Engineer: How does a small protein grip a site made of a strand edge, which needs backbone hydrogen bonds, and a neighbouring helix that mixes greasy and charged side chains? The target is an Apple domain-containing protein from Paralvinella palmiformis, possibly just one domain of it.

Target: MFRSDKTTMSGRWLLQILILSLLVWMTSCVDQKSSRVTIQYKDLEGSPSISFRIKDIANVSLPTVCLIQCSRNDLCKSIVHEGTSCSLYNTTEIATALQHGQTAISELTRETN

Starting minibinder: QNYKLNSEYFTGITIYSFYIKGGKLILEFYDEKLDRNYRIEMDSDFSEEELIKLKKELGLPDVPVKFEDQ

Computed backbone of the complex, before any changes:
């Protein structure tokens, strides 16, 4: 009985296809550097723990200016704004209730396209 | 038209879109240092007064300018 031994050739061919497919997947998952970053933000109902604070910025009169600084910082996930103070955090988790005059905002989604 | 802000916190940042669409505040800017374009979207209850104040602080005109060519 004659059998086509495609196991040896198929094994090498399949490995080559899998490696090429992984390489294509890896290059397809790498965002192009000239692309736009789109970030959706939402209100937070509390403030993150101070242990996740990564930066404090003074003389920031509005929360939207605080969001510009958060958006351009890849570690920033949320902000707390109060008065003219802007604090950036690397978490979206809430630790304490908002105090009067605080605005907290977190990243909902971040896409690079 | 793009607007370039010349403050300590906005060095190298050009805001080119600022408007409300579908109940969301839309803000688009270019970061020269990172060579990246950003689009911020947030559900918004901004009053007209708060929006005017924000535009004034950012140095934007009364009418948003958007450049969307794909």
């Amino acid at each position: 009985m004659f059998r086509s031994d495609k196991t040896t050739m198929s094994g090498r061919w399949l490995l080559q296809i899998l490696i090429l497919s992984l390489l294509v997947w890896m290059t397809s998952c790498v965002d192009q550097k000239s692309s736009r970053v789109t970030i959706q933000y939402k209100d937070l109902e509390g403030s993150p723990s101070i242990s996740f604070r990564i930066k404090d910025i003074a003389n920031v009169s509005l929360p939207t200016v605080c969001l510009i600084q958060c958006s351009r910082n890849d570690l920033c996930k949320s902000i707390v704004h109060e008065g003219t103070s802007c604090s950036l955090y690397n978490t979206t988790e809430i630790a304490t209730a908002l105090q009067h005059g605080q605005t907290a905002i977190s990243e909902l989604t971040r896409e690079t396209n | 038209q793009n607007y370039k802000l010349n403050s300590e916190y906005f060095t190298g940042i050009t805001i080119y879109s600022f408007y409300i669409k579908g109940g969301k505040l839309i803000l688009e800017f270019y970061d020269e240092k990172l060579d990246r374009n950003y689009r911020i979207e947030m559900d918004s209850d901004f009053s007209e007064e708060e929006l005017i104040k924000l535009k004034k602080e950012l140095g934007l005109p009364d009418v948003p300018v958007k450049f969307e060519d794909q």

Analyst: In the starting design, the binder's third strand pairs with that edge while side chains reach the helix. Every structure and binding effect we discuss is computed, not measured. Each candidate is compared with the parent, the best design so far.

Engineer: What is your verdict on K24P/R39L/E41Q/M42N? Binder K24 grazes target Q40. On the third strand, R39 and E41 pair with the target backbone, and M42 rests on target Y41 and I105.

Analyst: Very unfavourable; predicted binding drops sharply. The binder shifts, and none of the new residues holds a steady contact. Proline may distort the binder's sheet and asparagine removes a greasy contact, but their effects can't be separated.

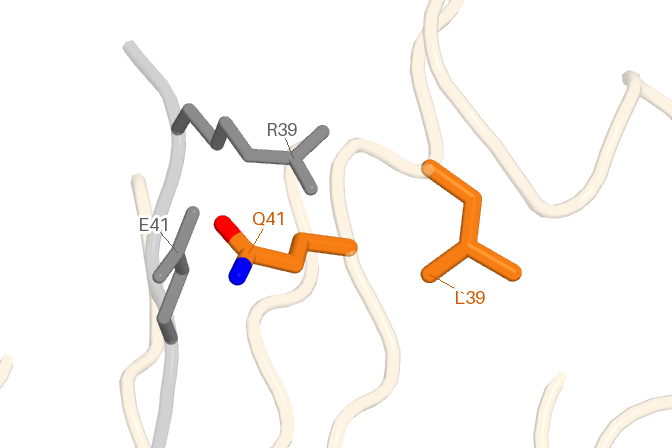
R39L and E41Q, with the old binder overlaid on the new pose and no target residue near enough to draw; close-ups show old side chains gray, new ones orange and target residues blue. Dashes in these pictures mark polar contacts in a single prediction; the discussion ignores those that don't recur across predictions.

Engineer: Do we lose affinity with K24R/F29Y/D31G/I40L? Binder K24 skims target Q40, F29 lies against target I68 and S71, D31 salt-bridges target R72, and I40 sits among target Y41, L67, I68 and S71.

Analyst: No, predicted affinity is kept, though the pose shifts and the parent stays. Binder Y29 hydrogen-bonds to target S71 and L40 reaches target I39, perhaps offsetting the salt bridge that glycine gives up.

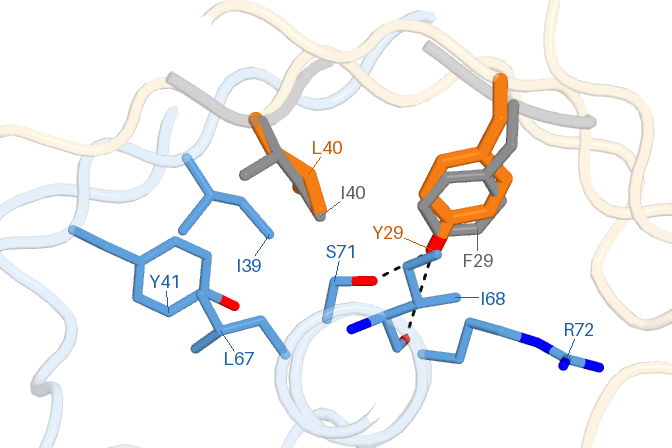
I40L and F29Y beside target I39, Y41, I68 and S71.

Engineer: Does I13K/K24R/L27A/E57R favour binding? Binder I13 leans on target R72, K24 grazes target Q40, L27 covers target I68, and helix residue E57 hydrogen-bonds to target S61.

Analyst: The prediction strongly disfavours it. Binder K13 puts a positive charge beside target R72, while A27 and R57 lose their contacts. Repulsion and lost packing probably add up.

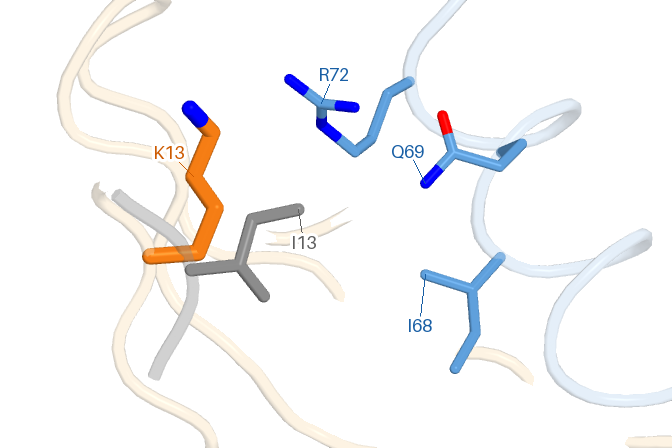
I13K beside target I68, Q69 and R72.

Engineer: Would I40L/L54I hold the target more firmly? Binder I40 lies between the target's strand and helix, and helix residue L54 touches target L62 and T64.

Analyst: Yes, more firmly in the model, and this becomes the parent. Binder L40 trades target L67 for I39, binder M42 picks up L67, and I54 keeps the old contacts. Reshaping these hydrophobic side chains may improve the fit, though neither earns the credit alone.

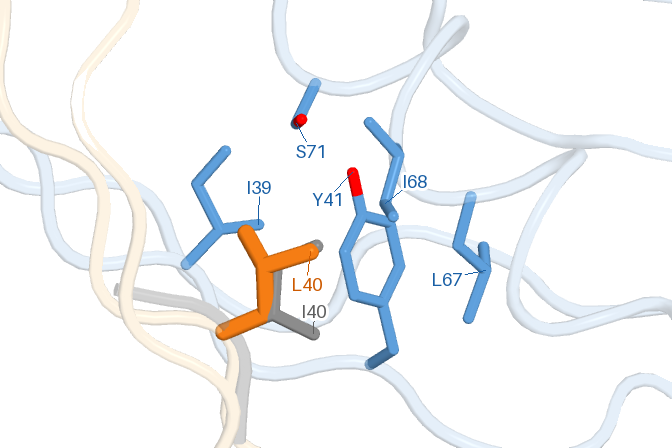
I40L among target I39, Y41, L67, I68 and S71.

Engineer: Where does K33E/M42I/K55A/E57A land? Binder K33 brushes target R72, M42 touches target Y41, T64 and L67, K55 has no steady partner, and E57 meets target S61 and L62.

Analyst: Below the parent in predicted binding. Binder E33 gains a salt bridge to target R72, and I42 touches target I39 and L67. But A57 loses the S61 hydrogen bond, and the shifted pose breaks salt bridges to target R36 and D74, which may outweigh the gain.

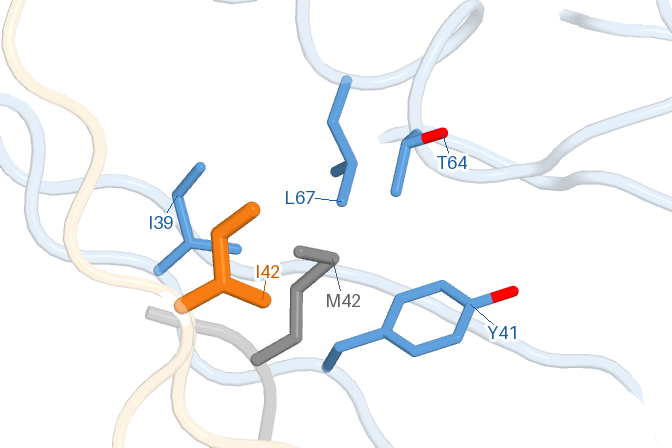
M42I near target I39, Y41, T64 and L67.

Engineer: Should I worry about E28Y/E41Y? Binder E28 salt-bridges target R36, and E41 pairs with the target strand while touching its Q40.

Analyst: Yes, binding is predicted to worsen. Binder Y41 keeps the pairing and adds target T38, but Y28 finds no partner and binder L40 loses target I68. The missing salt bridge is a plausible cost.

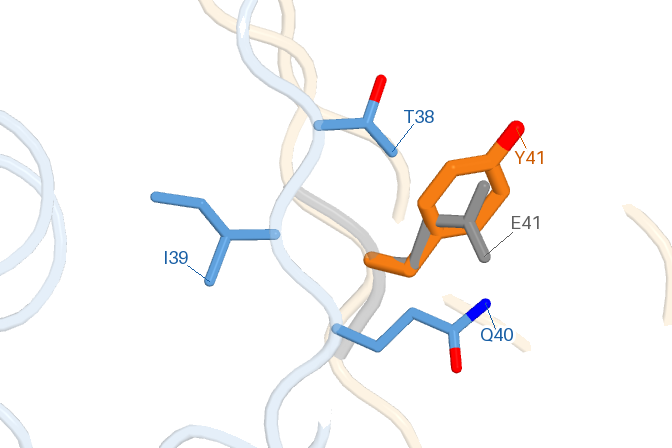
E41Y alongside target T38, I39 and Q40.

Engineer: How do you judge F29E/D35E/I54T/E57L? Binder F29 covers target I68 and R72, D35 hydrogen-bonds to target S34, and I54 and E57 meet the target's S61 to T64 stretch.

Analyst: Very unfavourable; expected binding falls steeply. The binder docks differently, with E29 on target T64, and T54 and L57 on target S71. Making two hydrophobic contacts polar probably undermines the original arrangement.

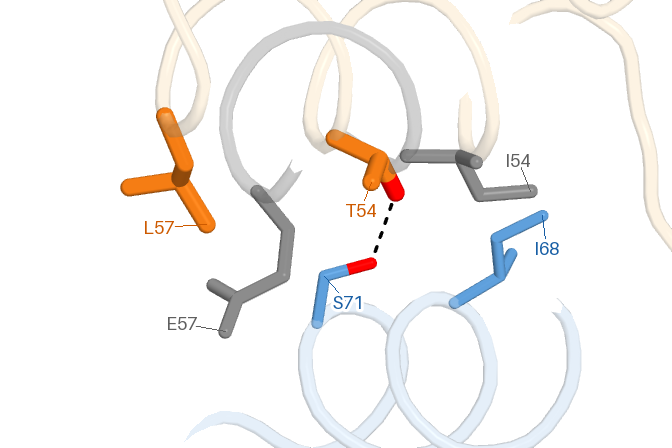
I54T and E57L near target I68 and S71, with the old binder overlaid on the new pose.

Engineer: Does D31A/D35V/D43K/E57D cost affinity? Binder D31 salt-bridges target R72, D35 and E57 hydrogen-bond to target S34 and S61, and D43 pairs with the backbone of target Y41.

Analyst: Yes, predicted affinity falls heavily. In a different pose, binder K43 touches target H100 and the others hold nothing steadily. Losing D31 was tolerated in an earlier combination, so the accumulated polar losses are a likelier cause.

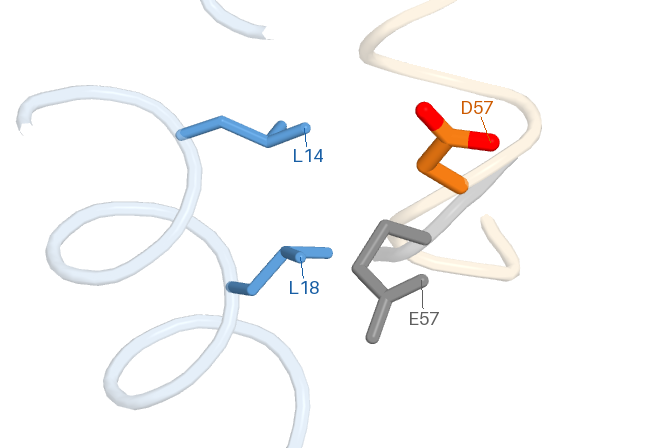
E57D near target L14 and L18, with the old binder overlaid on the new pose.

Engineer: Is binding favoured by Y9N/I13W/I15V/Y38E? Binder loop residue Y9 meets target I57, A58 and Q69, I13 touches target R72, I15 grazes target I68, and Y38 spans target V37, S71 and R72.

Analyst: It is strongly disfavoured in the model. Binder N9 retains only a backbone bond to target Q69, and E38 holds only target S71. Although W13 adds target I68, removing both tyrosine rings likely sacrifices too much packing.

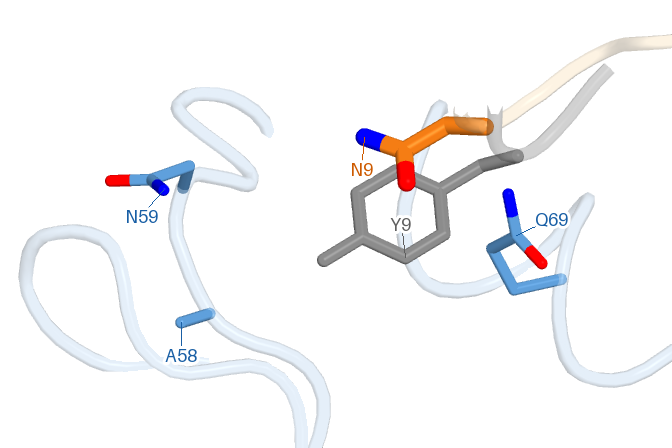
Y9N near target A58, N59 and Q69, with the old binder overlaid on the new pose.

Engineer: Would F29L/L58Y tighten the grip? Binder F29 lies on target I68 and R72, while helix residue L58 only skims target T64, V65 and I68.

Analyst: No, the predicted grip is weaker. Binder L29 no longer reaches target R72. Binder Y58 settles on target L62 and V65, but I54 loses target T64, suggesting that the bulky ring displaces its neighbour.

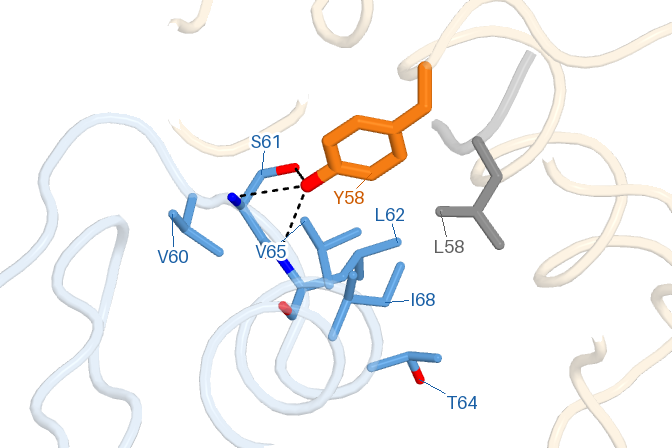
L58Y near target L62, T64, V65 and I68.

Engineer: Where does D35Q/R36M/R39Y/I54Q stand? Binder D35 bonds to target S34, R36 salt-bridges target D74, R39 pairs with the strand near target R36, and I54 touches target L62 and T64.

Analyst: Below the parent, by prediction. Binder Y39 keeps the pairing without the like-charge encounter, and Q54 hydrogen-bonds to target T64. That apparently cannot repay the lost links to target S34 and D74, or binder L40 slipping off target I68.

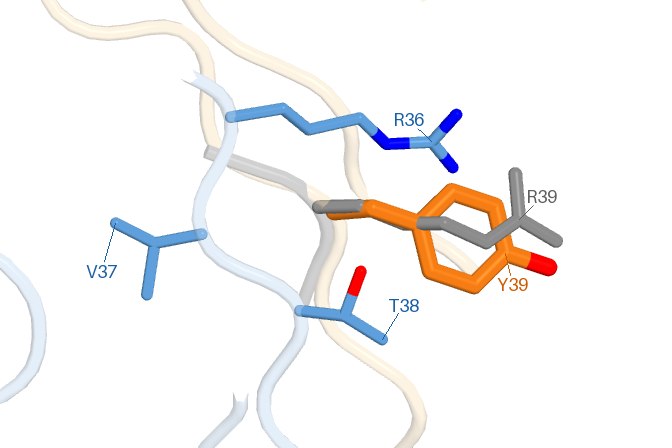
R39Y beside target R36, V37 and T38.

Engineer: Could Y9F/N37F/M42I/S44R wreck binding? Binder Y9 touches target I57 and hydrogen-bonds to target A58 and Q69. Binder N37 pairs with the strand beside target R36, M42 touches target Y41, T64 and L67, and S44 has no steady partner.

Analyst: No, it should enhance predicted binding, and it becomes the parent. Without the hydroxyl, binder F9 drops A58 but adds target N59, V60 and V65. Binder F37 adds target S34, and R44 salt-bridges target D43 and touches I105. These gains plausibly explain it, since I42 keeps only target L67 and also appeared in a weaker candidate.

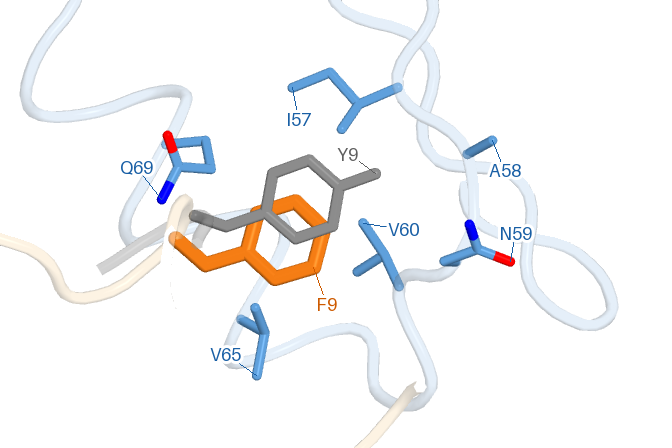
Y9F among target I57, A58, N59, V60, V65 and Q69.

Engineer: What verdict does D35A/R39W/L40M/E41S get? On the binder's third strand, D35 holds target S34, R39 and E41 pair with the target backbone, and L40 nestles against target I39, Y41, I68 and S71.

Analyst: Very unfavourable for predicted binding. No reliable pose emerges, so contacts can't explain it. Altering so much of the pairing strand at once may be the trouble.

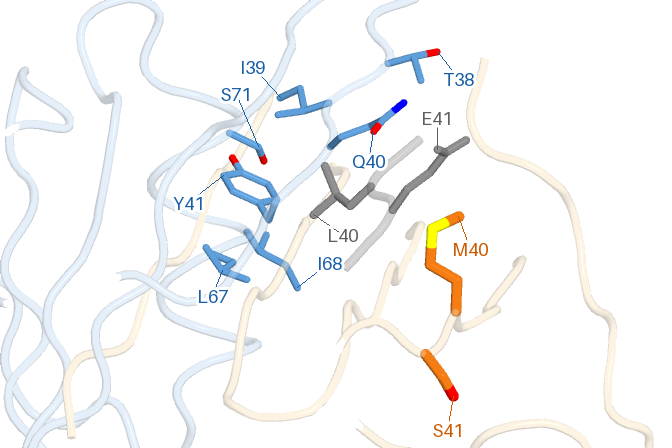
L40M and E41S overlaid on the parent's pose, near target T38 to Y41, I68 and S71.

Engineer: Do we give up affinity with S7R/T11D? Neither binder loop residue steadily touches the target.

Analyst: No, computed affinity holds, and the parent stays. The new charges find no partners either, which probably explains the indifference.

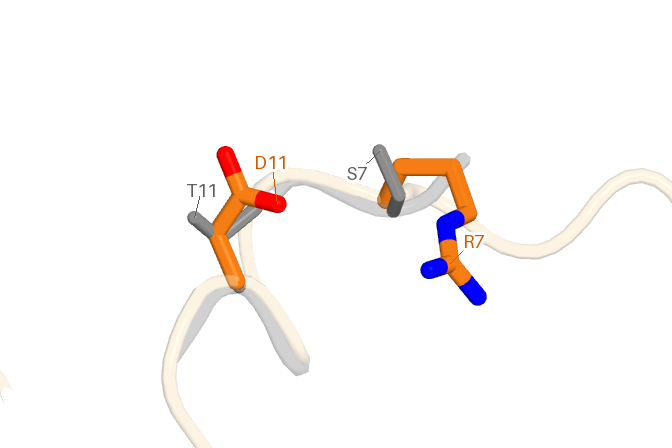
S7R and T11D, with no target residue near enough to draw.

Engineer: Does Y3E/K33D help or hinder? These binder loop residues just brush target S61 and R72, respectively.

Analyst: Neither, the prediction suggests, so the parent is unchanged. Binder E3 has no steady contact and D33 only grazes target R72, so both seem peripheral.

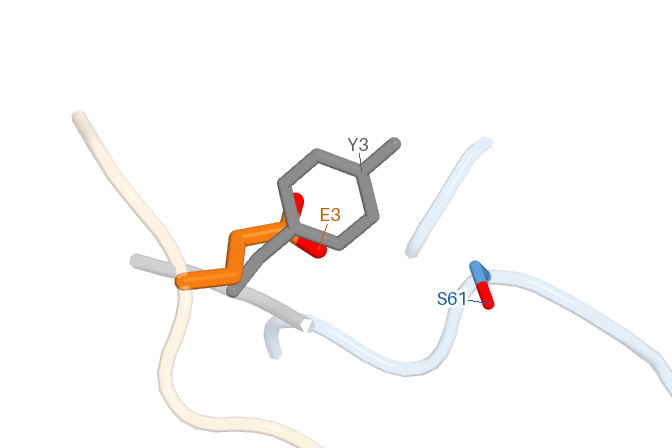
Y3E near target S61.

Engineer: Would L27G/Y38L/E41Y/E57K hold on better? Binder L27 covers target I68, Y38 spans target V37, S71 and R72, E41 pairs with the strand, and E57 meets target S61 and L62.

Analyst: No, it is predicted to hold far less firmly. Binder G27 loses its contact, L38 loses target R72, and K57 swings to target D43, while Y41 stays paired. Thinner packing on the target helix is a likely cause, and glycine may also loosen the binder's sheet.

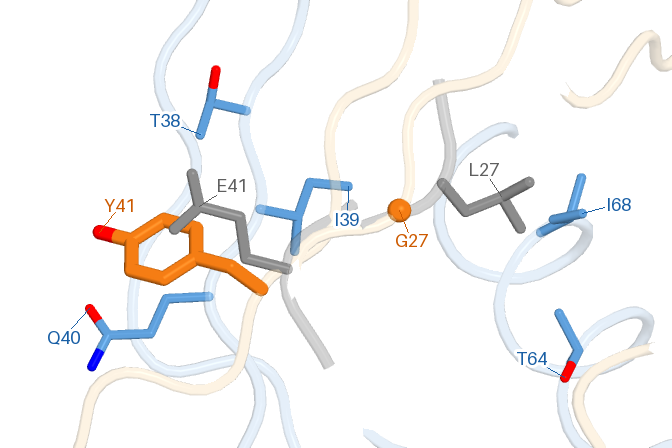
E41Y and L27G near target T38, I39, Q40, T64 and I68.

Engineer: Where does K33D/L34K land? In the binder's loop, K33 grazes target R72 and L34 rests against it.

Analyst: On par in the prediction, so the parent stays. Binder D33 salt-bridges target R72 and K34 hydrogen-bonds to its backbone. Those bonds may merely replace the leucine's packing.

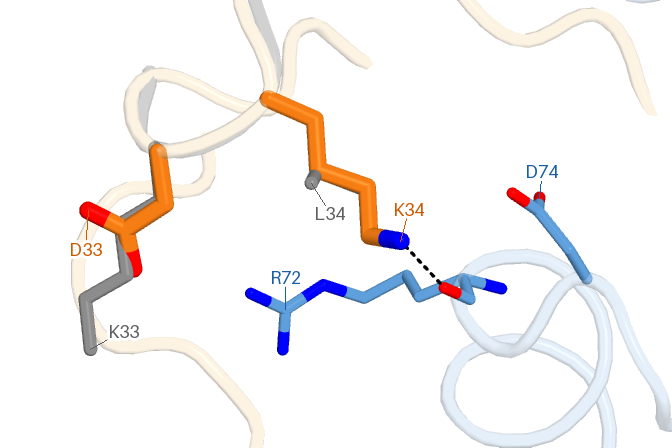
L34K and K33D near target R72 and D74.

Engineer: Is L27F/F37L/I42Q/D43N a worry? Binder L27 touches target I68, F37 lies on target S34 and R36, I42 touches target L67, and D43 pairs with target Y41.

Analyst: Yes, binding is expected to weaken. The backbone pairing survives, as do the I68 and L67 contacts, but binder L37 and D35 both lose packing against target S34. A smaller side chain at 37 and a polar one at 42 may fit less snugly.

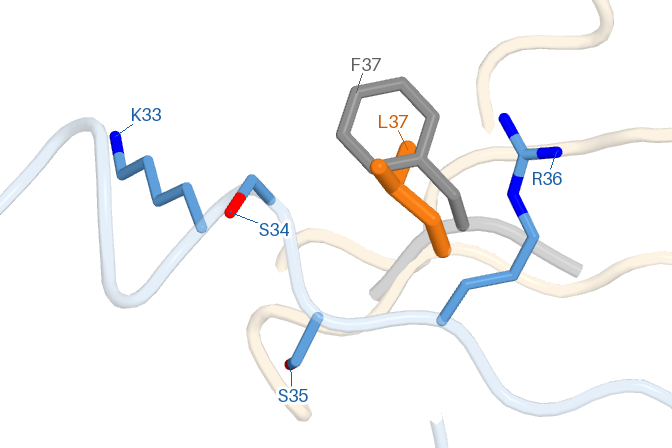
F37L beside target K33, S34, S35 and R36.

Engineer: Which design is best overall?

Analyst: The one carrying Y9F/N37F/I40L/M42I/S44R/L54I. It has a confidently modelled interface and is predicted to bind far better than the start.

Final design: QNYKLNSEFFTGITIYSFYIKGGKLILEFYDEKLDRFYRLEIDRDFSEEELIKIKKELGLPDVPVKFEDQ

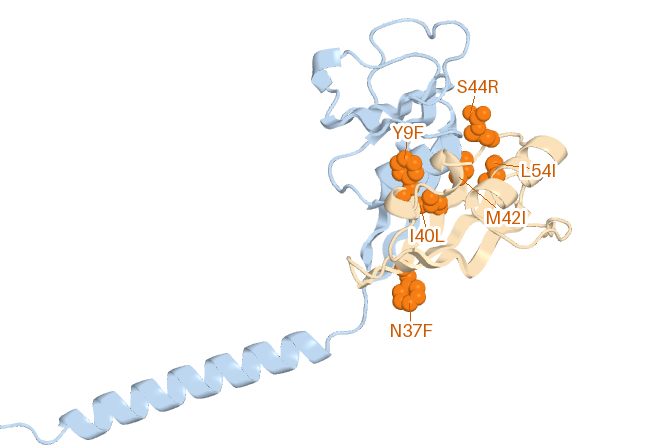
The final complex, with the target pale blue, the binder pale orange and side chains that differ from the start as orange spheres.

Engineer: So what does this target want from a binder?

Analyst: The predictions favour backbone pairing from binder positions 37, 39, 41 and 43 to target S35 through Y41. Beside that, they favour hydrophobic side chains at binder 27, 40, 42 and 54, facing target I39, L62, L67 and I68, and aromatic rings at 9, 29, 37 and 38. Around the rim, the favoured design matches binder D31 to target R72, R36 to target D74 and R44 to target D43, and hydrogen-bonds D35 and E57 to target S34 and S61.

Binder positions 3, 7, 11 and 33 look tolerant. The predictions argue against shrinking the hydrophobic contacts or making them polar, placing lysine at 13 beside target R72, and putting proline or glycine in place of binder K24 or L27. Because the changes came in groups, each single-position preference remains an inference.